Minibinder design against a Niameybacter nucleotidyltransferase domain

The target, a nucleotidyltransferase domain-containing protein from Niameybacter: MINLPQRFVKDIHSVIDILSTNIEHHLVEIILFGSCARGELKTGSDIDLLIITDKPIDTHEERGRIRDLVDLYNVDLVFYTQEVFEASTSLFVKNIKRDGISLWKEGKRCEAI

The starting design, a minibinder of 66 residues: PPRTRMQDEVDPLFHEADEARFAGDRAALERILAIARRKRSEARTDPDIGSALFLIGDLNRYLKRL

Predicted starting complex, target first:
Amino acid sequence: MINLPQRFVKDIHSVIDILSTNIEHHLVEIILFGSCARGELKTGSDIDLLIITDKPIDTHEERGRIRDLVDLYNVDLVFYTQEVFEASTSLFVKNIKRDGISLWKEGKRCEAI
Amino acid sequence: PPRTRMQDEVDPLFHEADEARFAGDRAALERILAIARRKRSEARTDPDIGSALFLIGDLNRYLKRL
Repeated sequence: MINLPQRFVKDIHSVIDILSTNIEHHLVEIILFGSCARGELKTGSDIDLLIITDKPIDTHEERGRIRDLVDLYNVDLVFYTQEVFEASTSLFVKNIKRDGISLWKEGKRCEAI
Repeated sequence: PPRTRMQDEVDPLFHEADEARFAGDRAALERILAIARRKRSEARTDPDIGSALFLIGDLNRYLKRL
């Protein structure tokens, strides 16, 4: 369990609710990564979220619409399919698999924060 | 609607761009931007033009932040 300032926890919960309600492509998981996941916060830190789906989000216009839904928050969204995420050998994905914190999975919010 | 060939070609580039920006790798972002601009020049349909333009937009934004 990671310890984050209340403001970040509140923002993360709001963003998860918006994303889980509005993503029409088989949402699988939302993973927190980056400085928030490492507990290395400072003023102005982004909330880095990996969005995993079981099928591609069909158009880049739809990805833009999803980003617009959470534009009020200081979040940074990265989109992966489960297949690409599981198959990746990149350092970026390796670090997320090691340090990432699952926030939403299998239709519900995780208790990690 | 079904995904186009260019959408399938561009998706890996979005992943490469994400990897490069979180690594702070300016040279990789500039290389991907050159590829994206070539794909824009090759695109002939609205979905393909859109895909290329979104990638270019993201890359320009990421380069500005470095």

The target's site has two parts. One combines strand residues Asp48, Asp76, Val78 and Tyr80 with nearby Phe33, Ser90 and Phe92, placing hydrophobic surface beside polar groups. The other runs from a loop, Pro56 through Thr59, into a helix bearing His60, Arg63 and Arg67. The binder's first helix spans both, joined by its third helix and N-terminal loop. All structures and outcomes here reflect a computed view of the interface, not laboratory measurements.

Trial 1. The Phe22 to Ser edit is predicted to leave the binder far less able to bind the target. Phe22, on the first helix, rests against the target's Phe33, Asp48, Val78 and Phe92. With serine, no reliable binding arrangement emerges, probably because a small polar side chain cannot cover this largely hydrophobic patch. The starting design stays.

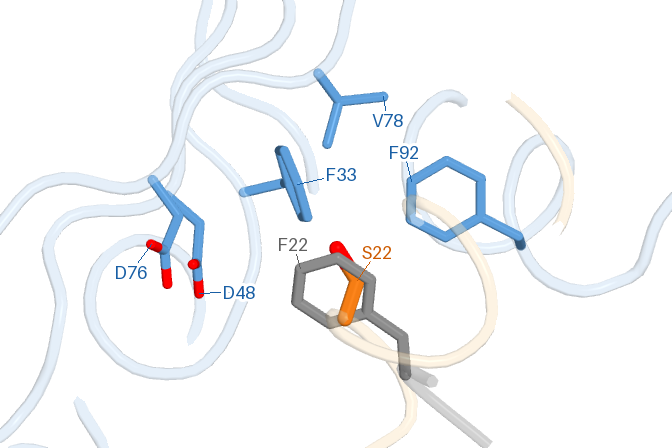
Phe22 to Ser near the target's Phe33, Val78 and Phe92, with the old side chain gray, the new one orange and target residues blue. In every panel, a dashed line is a polar contact in that particular model; the description keeps to bonds found in a majority of the models.

Trial 2. Arg3 to Asn, Glu19 to Ser and Arg21 to His give what is expected to be a much worse binder. Originally, Arg3 in the binder's loop touches target Pro56. On the first helix, Glu19 hydrogen bonds to target Tyr80 and Ser90, and Arg21 forms a salt bridge with target Asp76. The shorter replacements may not reach these partners, but the variant cannot be placed with confidence, and no single edit can be blamed. None is kept.

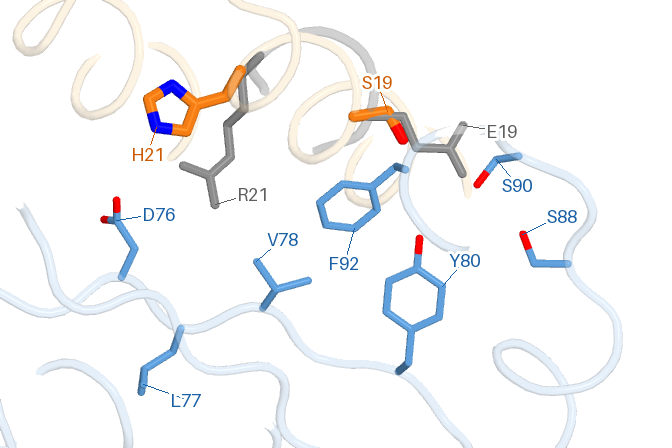
Glu19 to Ser and Arg21 to His, with the target's Asp76, Tyr80, Ser90 and Phe92.

Trial 3. As a result of Asp11 to Pro, Phe14 to Met and Arg65 to Lys, predicted affinity is about unchanged. On the first helix, position 11 trades a salt bridge with target Arg63 for packing against target Asp58, and Met14 only grazes Arg63, whereas Phe14 lies against target His60. On the third helix, Lys65 pairs with target Asp46 and Asp76, where arginine hardly reaches Asp76. The binder shifts, gaining salt bridges from its Arg3 and Arg61 but losing Glu19's bond to target Tyr80. Gains and losses may cancel, and the edits are not carried forward.

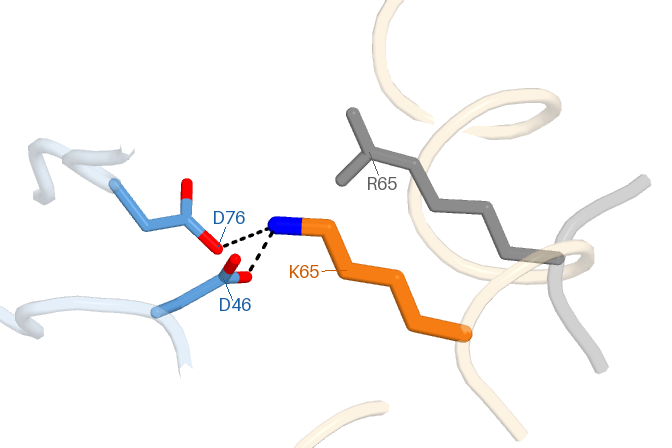
Arg65 to Lys, with the target's Asp46 and Asp76.

Trial 4. For the Asp11 to Tyr variant, the computed strength of binding shrinks. Tyrosine leans on target Asp58 and gives up the salt bridge with target Arg63, while binder Phe14 moves from target His60 to Arg63. The lost charge pair may cost more here than in trial 3, where more new salt bridges appear. Asp11 stays.

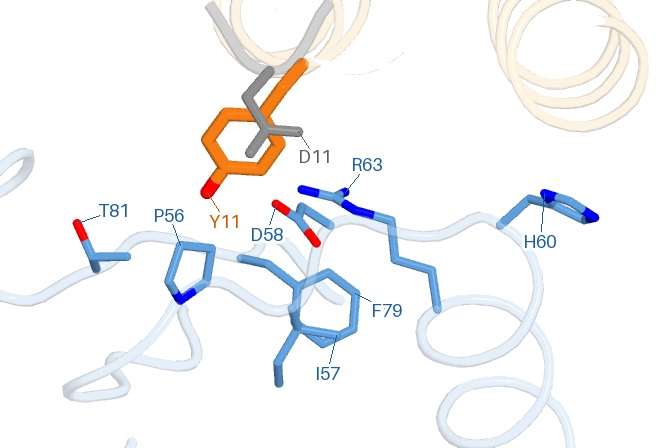
Asp11 to Tyr, with the target's Asp58, His60 and Arg63.

Trial 5. Phe54 to Tyr is predicted to leave the binder about as able to bind as before. Either ring, projecting from the third helix, lies against target His60 and Glu61. The added hydroxyl seems to be tolerated without finding a partner, and Phe54 is retained.

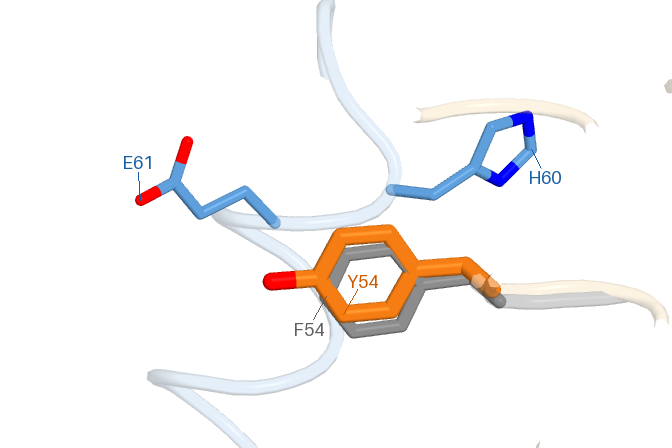
Phe54 to Tyr, with the target's His60 and Glu61.

Trial 6. Asp11 to Glu, Glu19 to Leu and Phe22 to Ile make a far worse binder in the prediction. No dependable complex is found. Glu11 keeps the charge that suits target Arg63, but Leu19 cannot hydrogen bond to target Tyr80 and Ser90, and branched Ile22 lacks a flat ring for the hydrophobic patch. Any of the edits could contribute, and all are dropped.

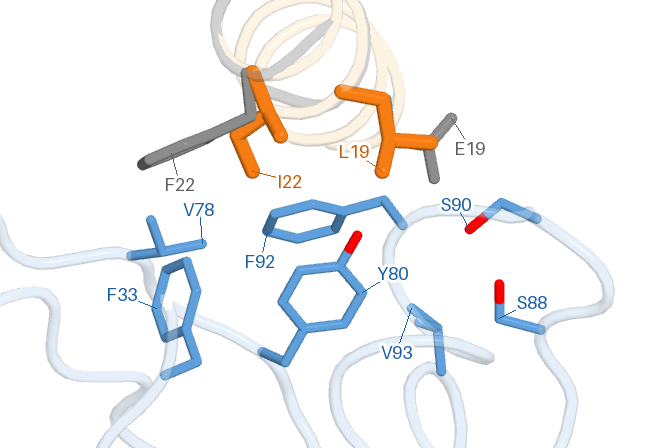
Phe22 to Ile and Glu19 to Leu, overlaid on the earlier design's pose, with the target's Phe33, Tyr80, Ser90 and Phe92.

Trial 7. With Gln7 to Phe, Asp11 to Arg and Phe54 to Tyr, much predicted affinity is lost. The binder shifts, and Phe7 on the first helix settles against target Thr59, which glutamine only brushes. Arg11 meets target Pro56 in place of the salt bridge with Arg63, and Tyr54 keeps target His60 but loses Glu61. Since Tyr54 alone is neutral, suspicion falls on the other edits, perhaps the charge reversal near Arg63. The starting design remains the best design so far.

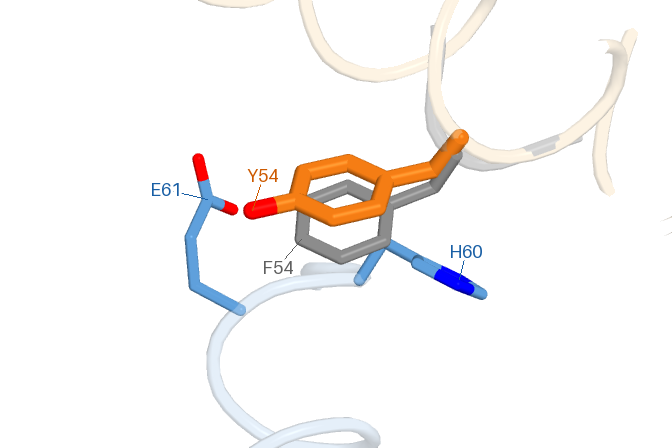
Phe54 to Tyr in the three-edit variant, with the target's His60 and Glu61.

Trial 8. For the Phe22 to Met variant, the modelled strength of binding shrinks sharply. Methionine is hydrophobic and fairly large, yet the binder no longer docks convincingly. Together with trial 1, this suggests that the patch around target Phe33 and Phe92 needs the shape and rigidity of an aromatic ring as well as hydrophobicity. Phe22 stays.

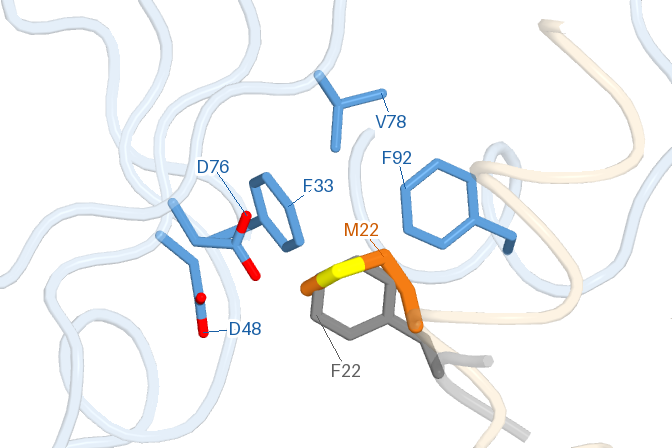
Phe22 to Met, with the target's Phe33, Asp48, Val78 and Phe92.

Trial 9. Pro1 to Ser, Arg21 to Tyr and Phe22 to Lys are expected to leave the binder much less able to bind. The variant's placement is uncertain. Pro1, at the binder's tip, has no lasting contact to lose, so the likelier causes are the removal of the charge facing target Asp76 and the arrival of a charge at the hydrophobic patch. The edits are discarded.

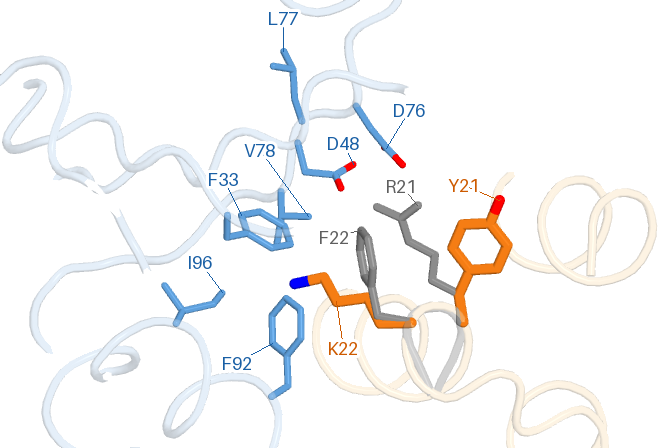
Phe22 to Lys and Arg21 to Tyr, overlaid on the earlier design's pose, with the target's Phe33, Asp76, Val78 and Phe92.

Trial 10. Phe14 to Tyr, Glu19 to Arg and Arg21 to Tyr yield what is predicted to be a far worse binder. There is no trustworthy structure from which to read new contacts. Tyr14 merely adds a hydroxyl to the ring beside target His60, but Arg19 reverses the charge facing target Tyr80 and Ser90, and Tyr21 cannot form a salt bridge with target Asp76. Those two changes plausibly matter more. Nothing is kept.

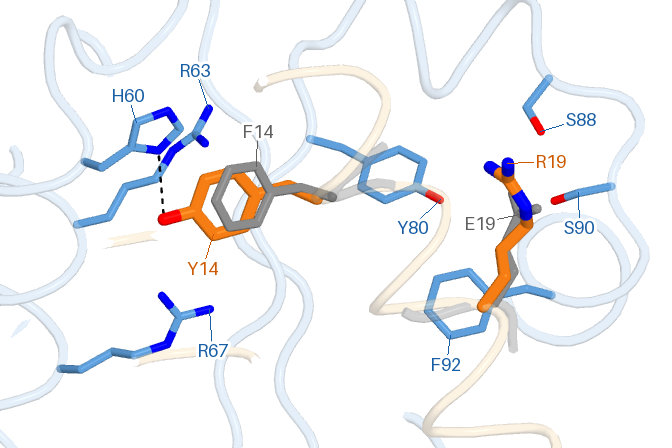
Glu19 to Arg and Phe14 to Tyr, with the target's His60, Arg63, Tyr80 and Ser90.

Trial 11. As a result of Arg3 to His, Phe14 to Trp and Arg21 to Glu, computed affinity falls steeply. The binder finds no settled position. Glu21 would face target Asp76 with a like charge, Trp14 might crowd target His60, and His3 might fall short of target Pro56. The trial cannot separate these possibilities, and the starting design stands.

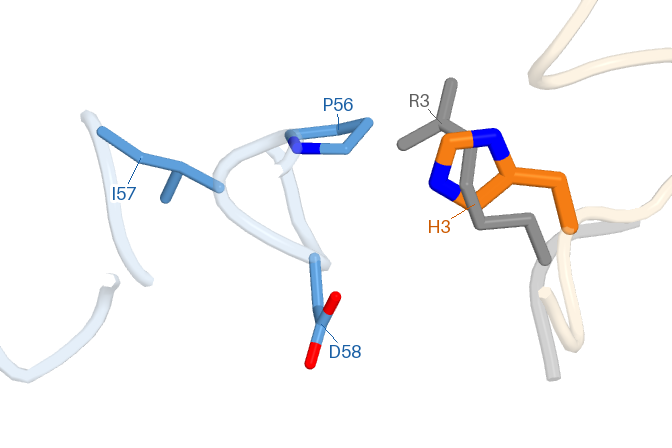
Arg3 to His, overlaid on the earlier design's pose, with the target's Pro56, Ile57 and Asp58.

Trial 12. For the His15 to Asn variant, the predicted strength of binding grows. This first-helix position keeps its contact with target Tyr80 and adds a hydrogen bond to the backbone of target Phe79. A compact amide can both donate and accept hydrogen bonds, which probably suits the exposed backbone of this strand. The variant becomes the best design so far.

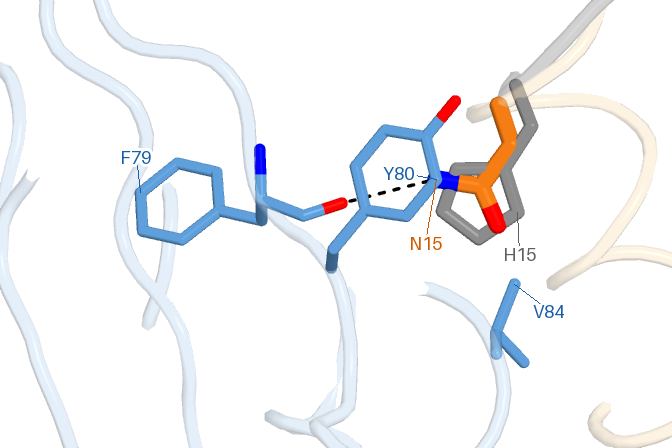
His15 to Asn, with the target's Phe79, Tyr80 and Val84.

Trial 13. Phe14 to Leu, Arg37 to Glu and Ser41 to Arg are predicted to leave the binder far better able to bind. In the Asn15 design, Phe14 only skims target Arg63, whereas Leu14 packs against it. Binder Val10 and Asp11 now engage target His60, and binder Arg3 gains a hydrogen bond to the backbone of target Ile57. The smaller leucine may let the helix seat more closely. Positions 37 and 41, on the second helix, make no sustained target contact before or after, but could stabilize that helix by pairing with each other, so leucine cannot take sole credit. All three edits join Asn15 in the best design so far.

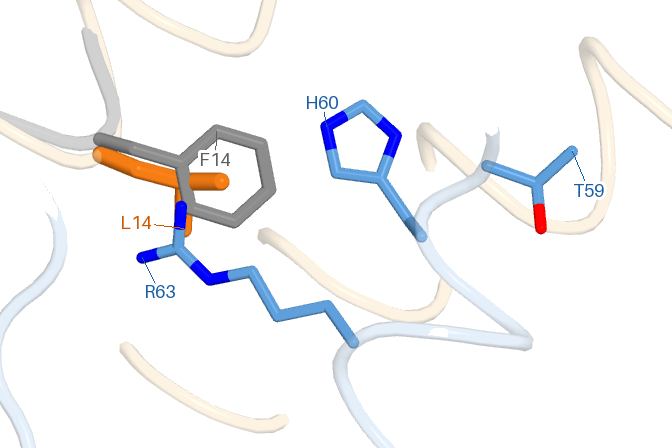
Phe14 to Leu, with the target's Thr59, His60 and Arg63.

Trial 14. Arg3 to Gln, Gln7 to Arg and Phe54 to Met give a binder modelled as much worse. Gln3 loses arginine's hold on target Pro56 and the backbone of Ile57 and Asp58. Phe54 by now spans target His60, Arg63 and Arg67, but methionine reaches only His60, and the binder's own Asp58 loses its salt bridge with Arg67. Arg7 gains a hydrogen bond to the backbone of target Asp58, apparently too little to compensate. The edits are dropped.

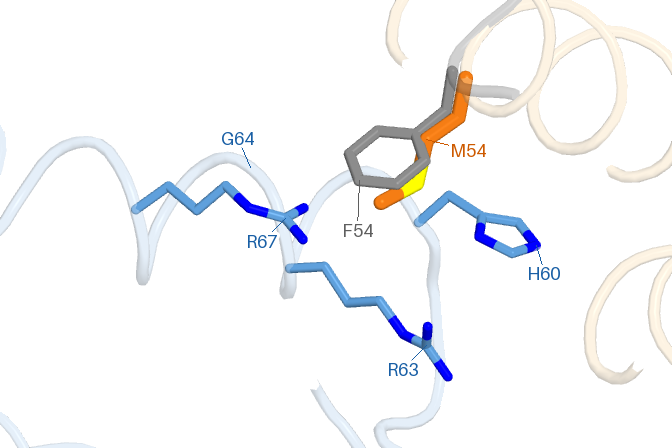
Phe54 to Met, with the target's His60, Arg63, Gly64 and Arg67.

Trial 15. With Arg3 to Asn, Leu14 to Lys and Arg65 to Gln, a great deal of predicted affinity is lost. Asn3 lets go of the target loop, Gln65 gives up a faint contact with target Asp76, and Lys14 replaces packing on target Arg63 with a positive charge near target Arg67. Binder Val10, Asp11 and Ser51 also part from target His60. Repulsion and a released loop may both contribute, and the best design so far is unchanged.

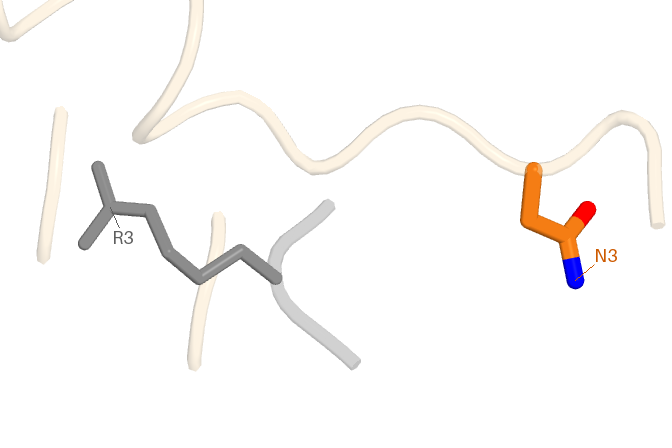
Arg3 to Asn, with the old binder overlaid on the new pose and no target residue near enough to draw.

Trial 16. For the variant with Leu14 to Phe, Phe22 to Ile and Phe54 to Ile, the expected strength of binding shrinks greatly. No credible docking results. Isoleucines replace the rings facing the target's hydrophobic patch and its His60 helix, while position 14 regains its earlier bulk. Trials 1 and 8 suggest that losing Phe22 could be enough, though the other edits may add to the harm. None is carried forward.

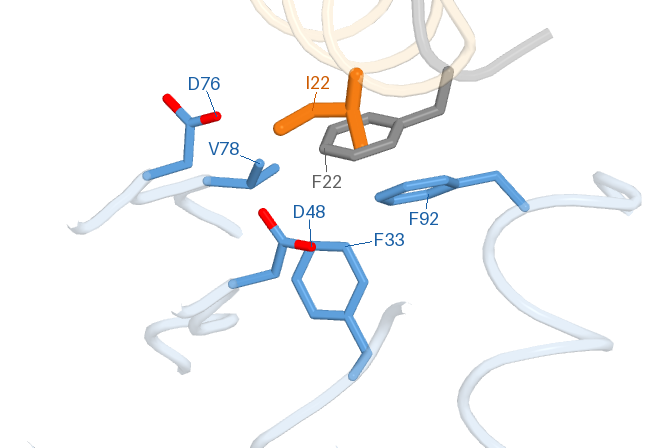
Phe22 to Ile, with the target's Phe33, Asp48, Val78 and Phe92.

Trial 17. Leu14 to Phe, Glu19 to Arg and Arg21 to Leu are predicted to leave the binder far less able to bind. Although Phe22 remains, the complex cannot be modelled with confidence. The edits replace the binder's partners for target Arg63, Tyr80, Ser90 and Asp76, which suggests that the aromatic anchor needs support from its neighbors. These edits are also set aside.

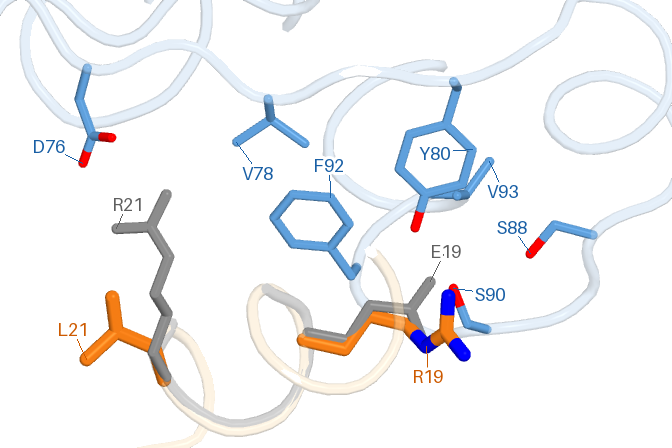
Glu19 to Arg and Arg21 to Leu, overlaid on the earlier design's pose, with the target's Asp76, Tyr80, Ser90 and Phe92.

The best design overall comes from trial 13 and carries His15 to Asn, Phe14 to Leu, Arg37 to Glu and Ser41 to Arg. It is predicted to bind far better than the starting design, and its interface is modelled with confidence.

The final sequence: PPRTRMQDEVDPLLNEADEARFAGDRAALERILAIAERKRREARTDPDIGSALFLIGDLNRYLKRL

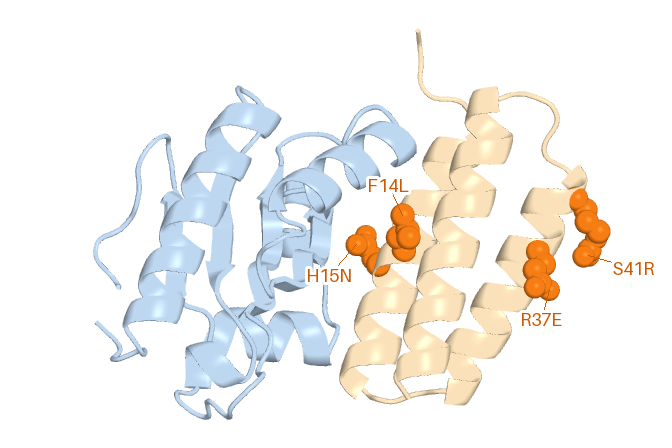
The whole final complex, with the target pale blue, the binder pale orange and the side chains that differ from the start as orange spheres.

Against the target's strands, the predictions favor phenylalanine at binder position 22, covering target Phe33, Val78 and Phe92. Beside it, they favor keeping Glu19 for target Tyr80 and Ser90, and Arg21 for target Asp76, although neither is tested alone. Asparagine is preferred to histidine at position 15; in the final model it still touches target Tyr80, though its hydrogen bond to the strand backbone is no longer evident.

Against the target's loop and helix, the evidence comes mostly from combined edits. The predictions favor a long Arg3 reaching the loop backbone, Asp11 hydrogen bonding to target His60, a compact hydrophobic Leu14 on target Arg63, and an aromatic ring at position 54, with Glu37 and Arg41 retained away from the interface. They disfavor nonaromatic replacements for Phe22, shorter side chains at position 3, positive charge at positions 11 and 14 near the target's arginines, and removing or reversing the charges at positions 19 and 21.